Q: The target is a BrnT family toxin from Alphaproteobacteria: MTESLTHLFAGISEFGWNPPKRESNLIDHKIDFAHVRQIFDGYIFVRRSDRHGEIRYQIFGYLEGREVAVACTIRGTFCHIISARRARKDERRKYYDRL

The starting antibody Fv, with heavy (HC) and light (LC) chains each numbered sequentially, is: VH: EVQLVESGGGLVQPGGSLRLSCAASGFTFSKFKMNWVRQAPGKGLEWVGEIRAKPLSYTTHYAESVKGRFTISRDDSKNSLYLQMNSLKTEDTAVYYCARLRPAAIKRGKIYYESDPWGQGTTVTVSS VL: DIVMTQTPLSLSVTPGQPASISCKSSQSLVDDFGTTTLNWVLQKPGQSPQRLIYEVSNRISGVPDRFSGSGSGTDFTLKISRVEAEDVGVYYCMQNRKLITFGQGTKLEIK

A: All structures and effects on binding here are computed predictions, and none is measured.

Q: What does swapping HC Lys31 to Ile do?

A: This CDR-H1 lysine only grazes the target's Tyr62 and Leu99. With isoleucine, predicted binding is stronger, and this candidate becomes the incumbent, the design that the next swap builds on. Ile31 lightly touches target Tyr96 and Leu99, largely nonpolar neighbors that may suit a hydrophobic side chain better than a charged one.

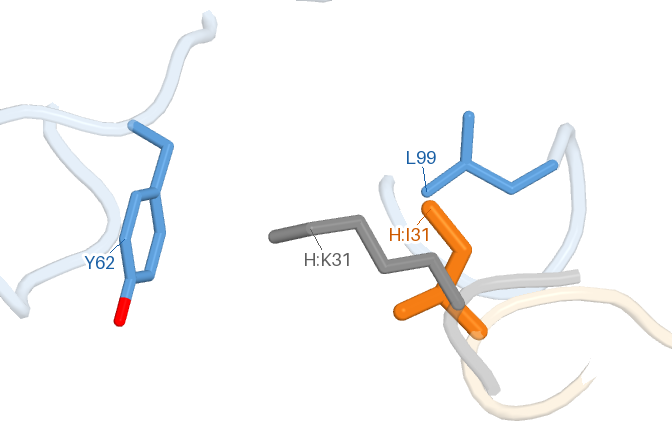
HC Lys31 to Ile, with the old side chain gray, the new one orange, and target Tyr62 and Leu99 blue. These views use one predicted model apiece and draw its polar contacts as dashes; the text counts only contacts that most of the models share.

Q: What about HC Tyr112 to Met?

A: The tyrosine, in CDR-H3, has no lasting contact with the target. Predicted binding is essentially unchanged, so the incumbent stays. Methionine finds no steady partner either, and contacts gained elsewhere, such as HC Arg108 against target Asp41, bring no clear benefit.

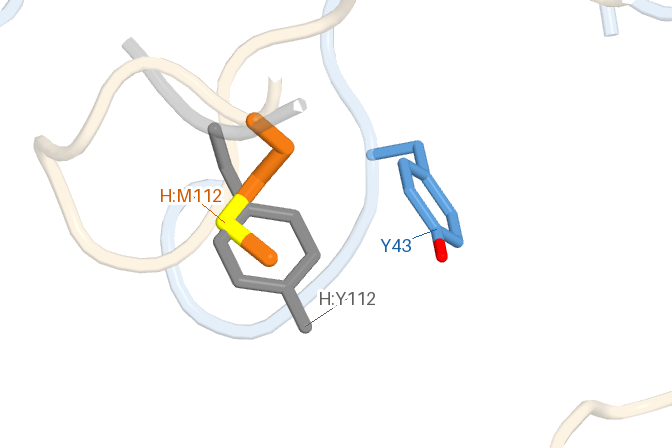
HC Tyr112 to Met, shown with target Tyr43.

Q: And HC Ala53 to Ser, in CDR-H2?

A: The alanine makes no consistent target contact. The calculation favors serine, which joins Ile31 in the incumbent. Ser53 just reaches target Tyr96. Its small hydroxyl may fit beside the ring without crowding it, though so light a contact is a thin explanation.

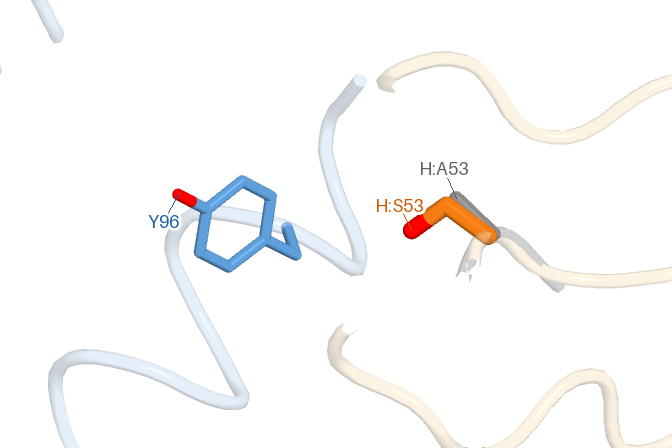
HC Ala53 to Ser beside target Tyr96.

Q: How does HC Arg102 to Lys fare?

A: This CDR-H3 arginine rests against target Tyr43. The swap is predicted to boost binding and is carried forward. Lysine keeps the charge and the Tyr43 contact, while neighboring HC Pro103 gains packing against target Tyr43 and Leu99. HC Arg108 adds a backbone hydrogen bond to target Asp41, although HC Ile31 loses contact with Tyr43. The slimmer tip of lysine may let the loop settle more closely.

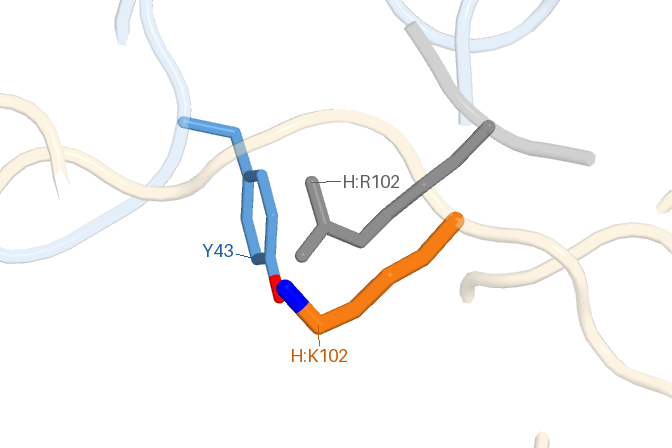
HC Arg102 to Lys, with target Tyr43.

Q: What happens with HC Ile31 to Asp?

A: The isoleucine brushes target Tyr96 and Leu99. The modelled interaction gets weaker with aspartate, so Ile31 remains. Aspartate skims the same residues, which suggests that chemistry matters more than reach. Both charged residues seen here trail isoleucine, perhaps because they give up some hydration without finding an opposite charge.

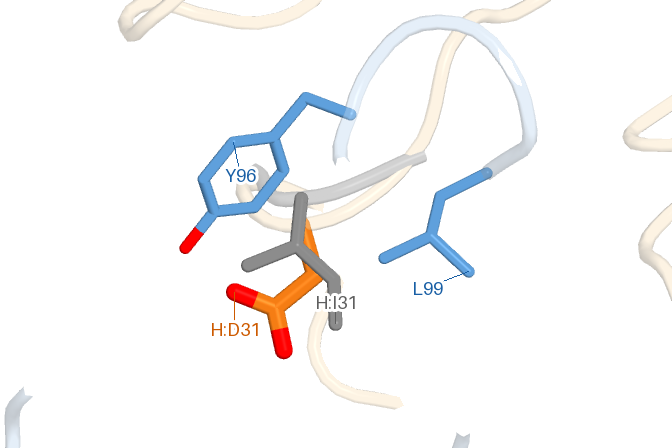
HC Ile31 to Asp near target Tyr96 and Leu99.

Q: On the light chain, what does LC Thr36 to Asn do?

A: This CDR-L1 threonine has only a glancing contact with target Met1. The swap is predicted to be tolerated, with no gain to displace the incumbent. Asparagine has no steady target contact, so the touch on Met1 probably contributes little.

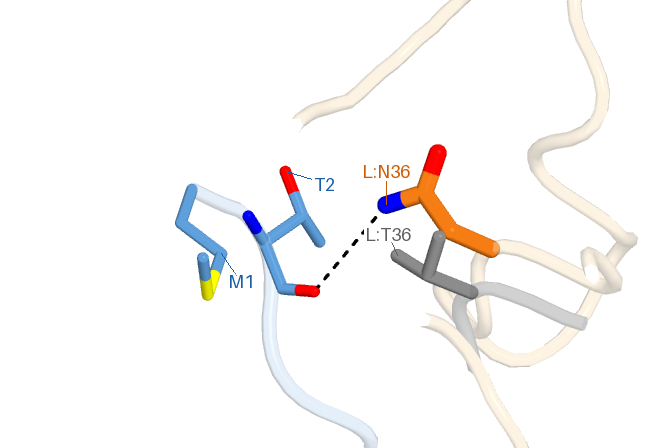
LC Thr36 to Asn, with target Met1 and Thr2.

Q: What about HC Lys107 to His?

A: The lysine, in CDR-H3, lies at the edge of target Phe40 and Asp41. Histidine is predicted to diminish binding and is dropped. It forms a hydrogen bond to the Asp41 backbone, and HC Ile106 gains packing against target Phe9, so the contacts do not account for the decline.

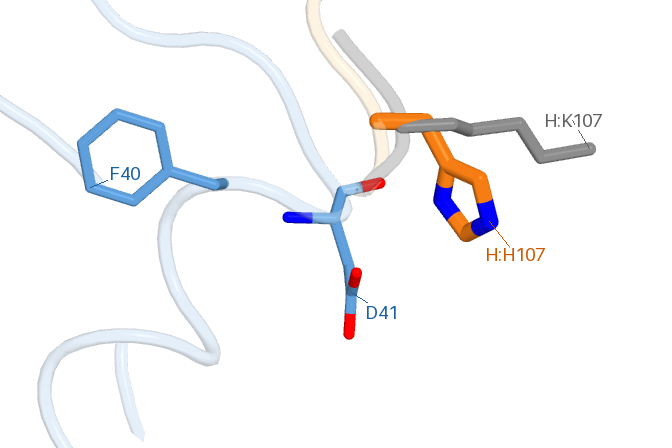
HC Lys107 to His beside target Phe40 and Asp41.

Q: How does HC Ser53 to Leu compare with the incumbent?

A: The serine is in faint contact with target Tyr96. Predicted binding is far weaker with leucine, and Ser53 is retained. This candidate has no reliable placement on the target, so its contacts cannot be read. Leucine may simply be too large for the space.

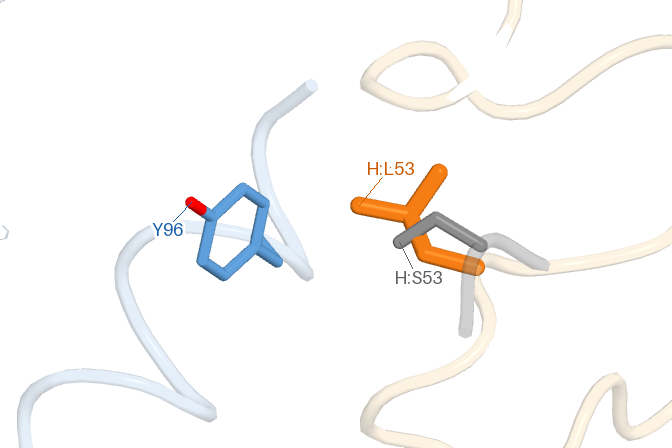
HC Ser53 to Leu, with the variant overlaid on the earlier design's pose and target Tyr96 drawn.

Q: And LC Thr35 to Val?

A: This CDR-L1 threonine grazes target Ser4. The calculation is indifferent to the swap, and the incumbent stands. Valine, similar in shape but with a methyl in place of the hydroxyl, sits more firmly against Ser4, while HC Arg108 loses its backbone hydrogen bond to target Asp41. These changes may offset each other.

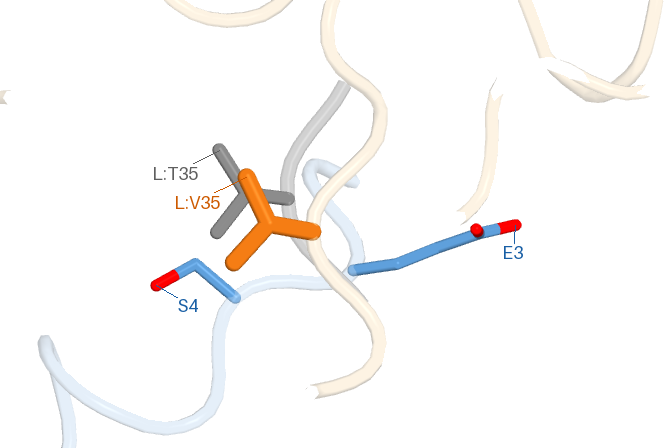
LC Thr35 to Val, with target Glu3 and Ser4.

Q: What comes of HC Lys33 to Trp?

A: The backbone of this CDR-H1 lysine is hydrogen-bonded to the backbone of target Leu99. Tryptophan is predicted to be severely damaging and is not kept. No trustworthy bound arrangement emerges. A backbone bond does not itself require lysine, but a bulky indole could prevent the close approach it needs.

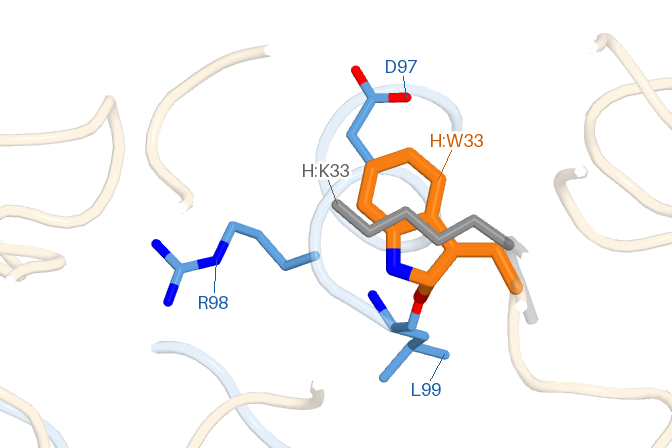
HC Lys33 to Trp, with target Asp97, Arg98 and Leu99.

Q: What does HC Pro103 to Gly do?

A: This CDR-H3 proline nestles among target Tyr43, Phe45, Arg98 and Leu99. The modelled interaction gets much weaker, so proline stays. Glycine replaces that packing with a backbone hydrogen bond to Arg98. HC Lys33 loses its bond to Leu99, and HC Ile106 trades target Phe40 and Gly42 for Phe9 and Ile44. The proline ring likely supplies both a nonpolar surface and the stiffness that positions the loop.

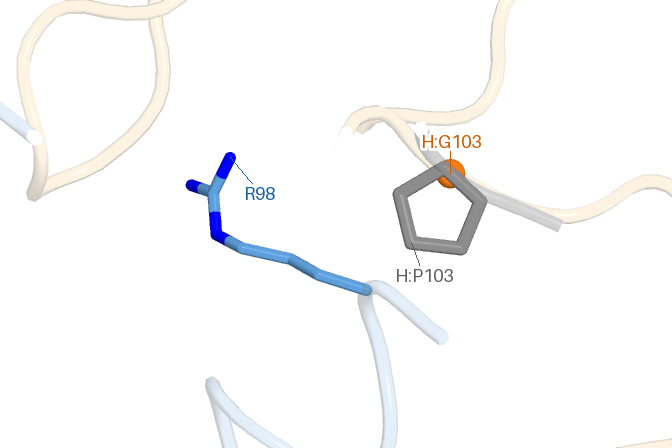
HC Pro103 to Gly near target Arg98, with the old binder overlaid on the new pose.

Q: What about HC Ser53 to Ile?

A: Again the serine only skims target Tyr96. The calculation strongly disfavors this candidate, leaving the incumbent in place. Isoleucine does press against Tyr96, and LC Glu55 gains a salt bridge to target Arg98. However, HC Lys33 loses its backbone bond to target Leu99, and HC Leu56 comes away from target Asp97. Together with leucine, this suggests that bulk at HC position 53 pries the binder from the target's C-terminal end.

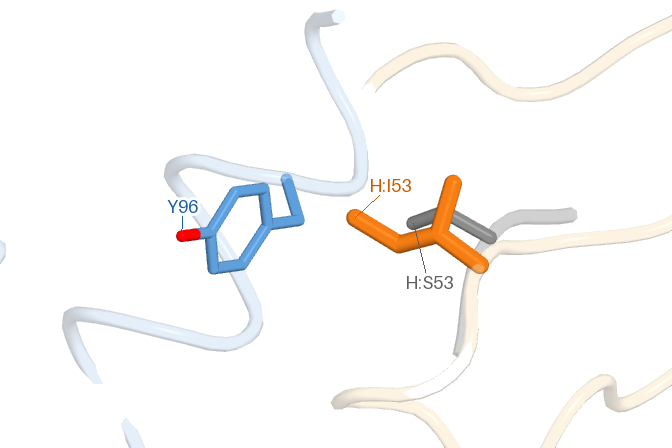
HC Ser53 to Ile beside target Tyr96.

Q: How does HC Ile111 to Pro turn out?

A: This CDR-H3 isoleucine lies against Thr6 and His7 in a target helix. Predicted binding is weaker, and the swap is set aside. Proline touches target Ala10 instead. Despite some gains elsewhere, HC Pro103 loses target Tyr43 and Leu99, and HC Ile106 loses its backbone bond to target Gly42. Proline's restricted backbone probably reshapes the loop.

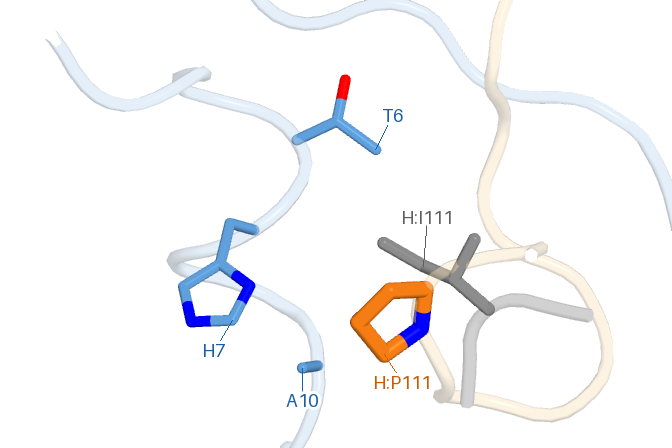
HC Ile111 to Pro, with target Thr6, His7 and Ala10.

Q: And HC Lys107 to Phe?

A: The lysine makes marginal contact with target Phe40 and Asp41. Phenylalanine is disfavored by the calculation, so lysine stays. The ring lies against target Gly42 and Tyr43, and the binder shifts. Other contacts form, but HC Lys102 and Pro103 both lose Tyr43, and Pro103 also loses target Leu99. Since histidine also falls short, this position may prefer a flexible, positive side chain to a ring.

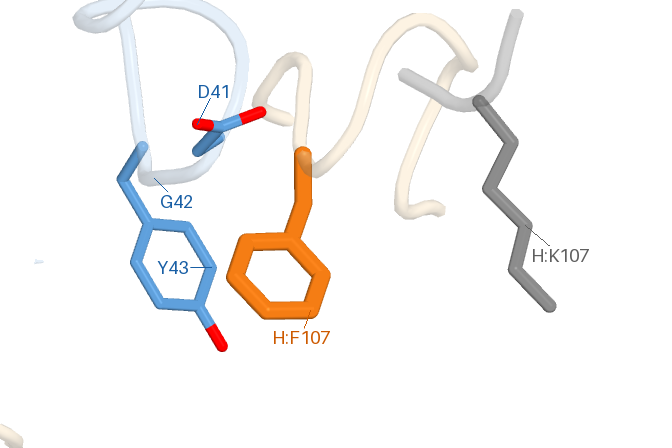
HC Lys107 to Phe near target Asp41, Gly42 and Tyr43, with the old binder overlaid on the new pose.

Q: What does HC Ala105 to Glu do?

A: This CDR-H3 alanine sits against target Tyr43. Predicted binding holds about level, and the incumbent is unchanged. Glutamate contacts target Gly42 and Tyr43 and hydrogen-bonds to the tyrosine, while HC Gly109 gains a backbone bond to target Phe40. The cost of stripping water from the carboxylate may cancel those gains.

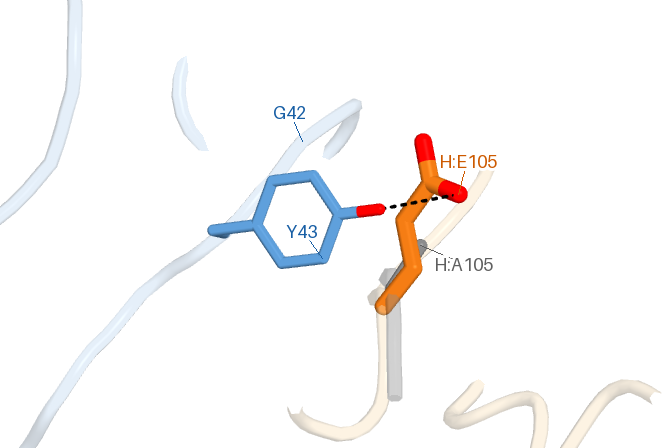
HC Ala105 to Glu, with target Gly42 and Tyr43.

Q: Which candidate is best overall?

A: It is the one combining HC Lys31 to Ile, Ala53 to Ser and Arg102 to Lys. Its predicted binding is far stronger than the starting design's, with moderate confidence in the modelled interface.

Its sequence is: VH: EVQLVESGGGLVQPGGSLRLSCAASGFTFSIFKMNWVRQAPGKGLEWVGEIRSKPLSYTTHYAESVKGRFTISRDDSKNSLYLQMNSLKTEDTAVYYCARLKPAAIKRGKIYYESDPWGQGTTVTVSS VL: DIVMTQTPLSLSVTPGQPASISCKSSQSLVDDFGTTTLNWVLQKPGQSPQRLIYEVSNRISGVPDRFSGSGSGTDFTLKISRVEAEDVGVYYCMQNRKLITFGQGTKLEIK

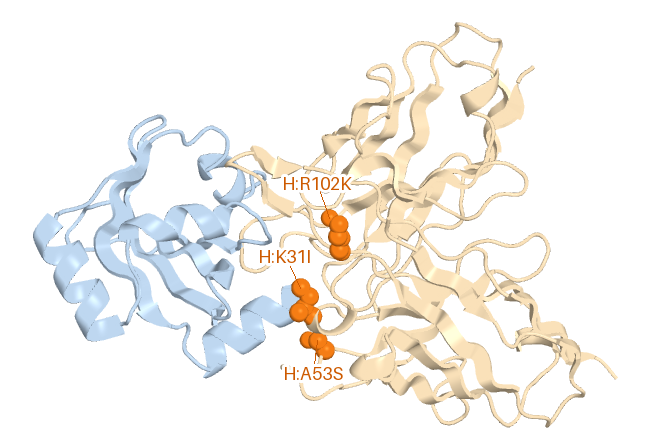
The whole final complex, with the target pale blue, the binder pale orange, and the changed side chains HC Ile31, Ser53 and Lys102 as orange spheres.

Q: What does this target want from a binder?

A: The predictions favor a CDR-H3 that covers target Tyr43 with HC Lys102, Pro103 and Ala105, the rigid proline also reaching target Phe45, Arg98 and Leu99. Further along, they favor flexible HC Lys107 and hydrophobic HC Ile111, the latter against target Thr6 and His7. Near the target's C-terminus, they prefer nonpolar HC Ile31, small HC Ser53, and HC Lys33 with its backbone bond to Leu99.

The modelled interface also includes salt bridges from HC Arg52 to target Asp97 and from LC Asp31 to target Arg98, plus nonpolar packing by HC Phe32, Leu56 and Ile106 and LC Phe33, though no swap tests these.

On the HC, the predictions argue against charge at 31, tryptophan at 33, bulk at 53, glycine at 103, rings at 107 and proline at 111. An added contact is no guarantee of stronger predicted binding, especially when it costs the existing hold on target Tyr43 or Leu99.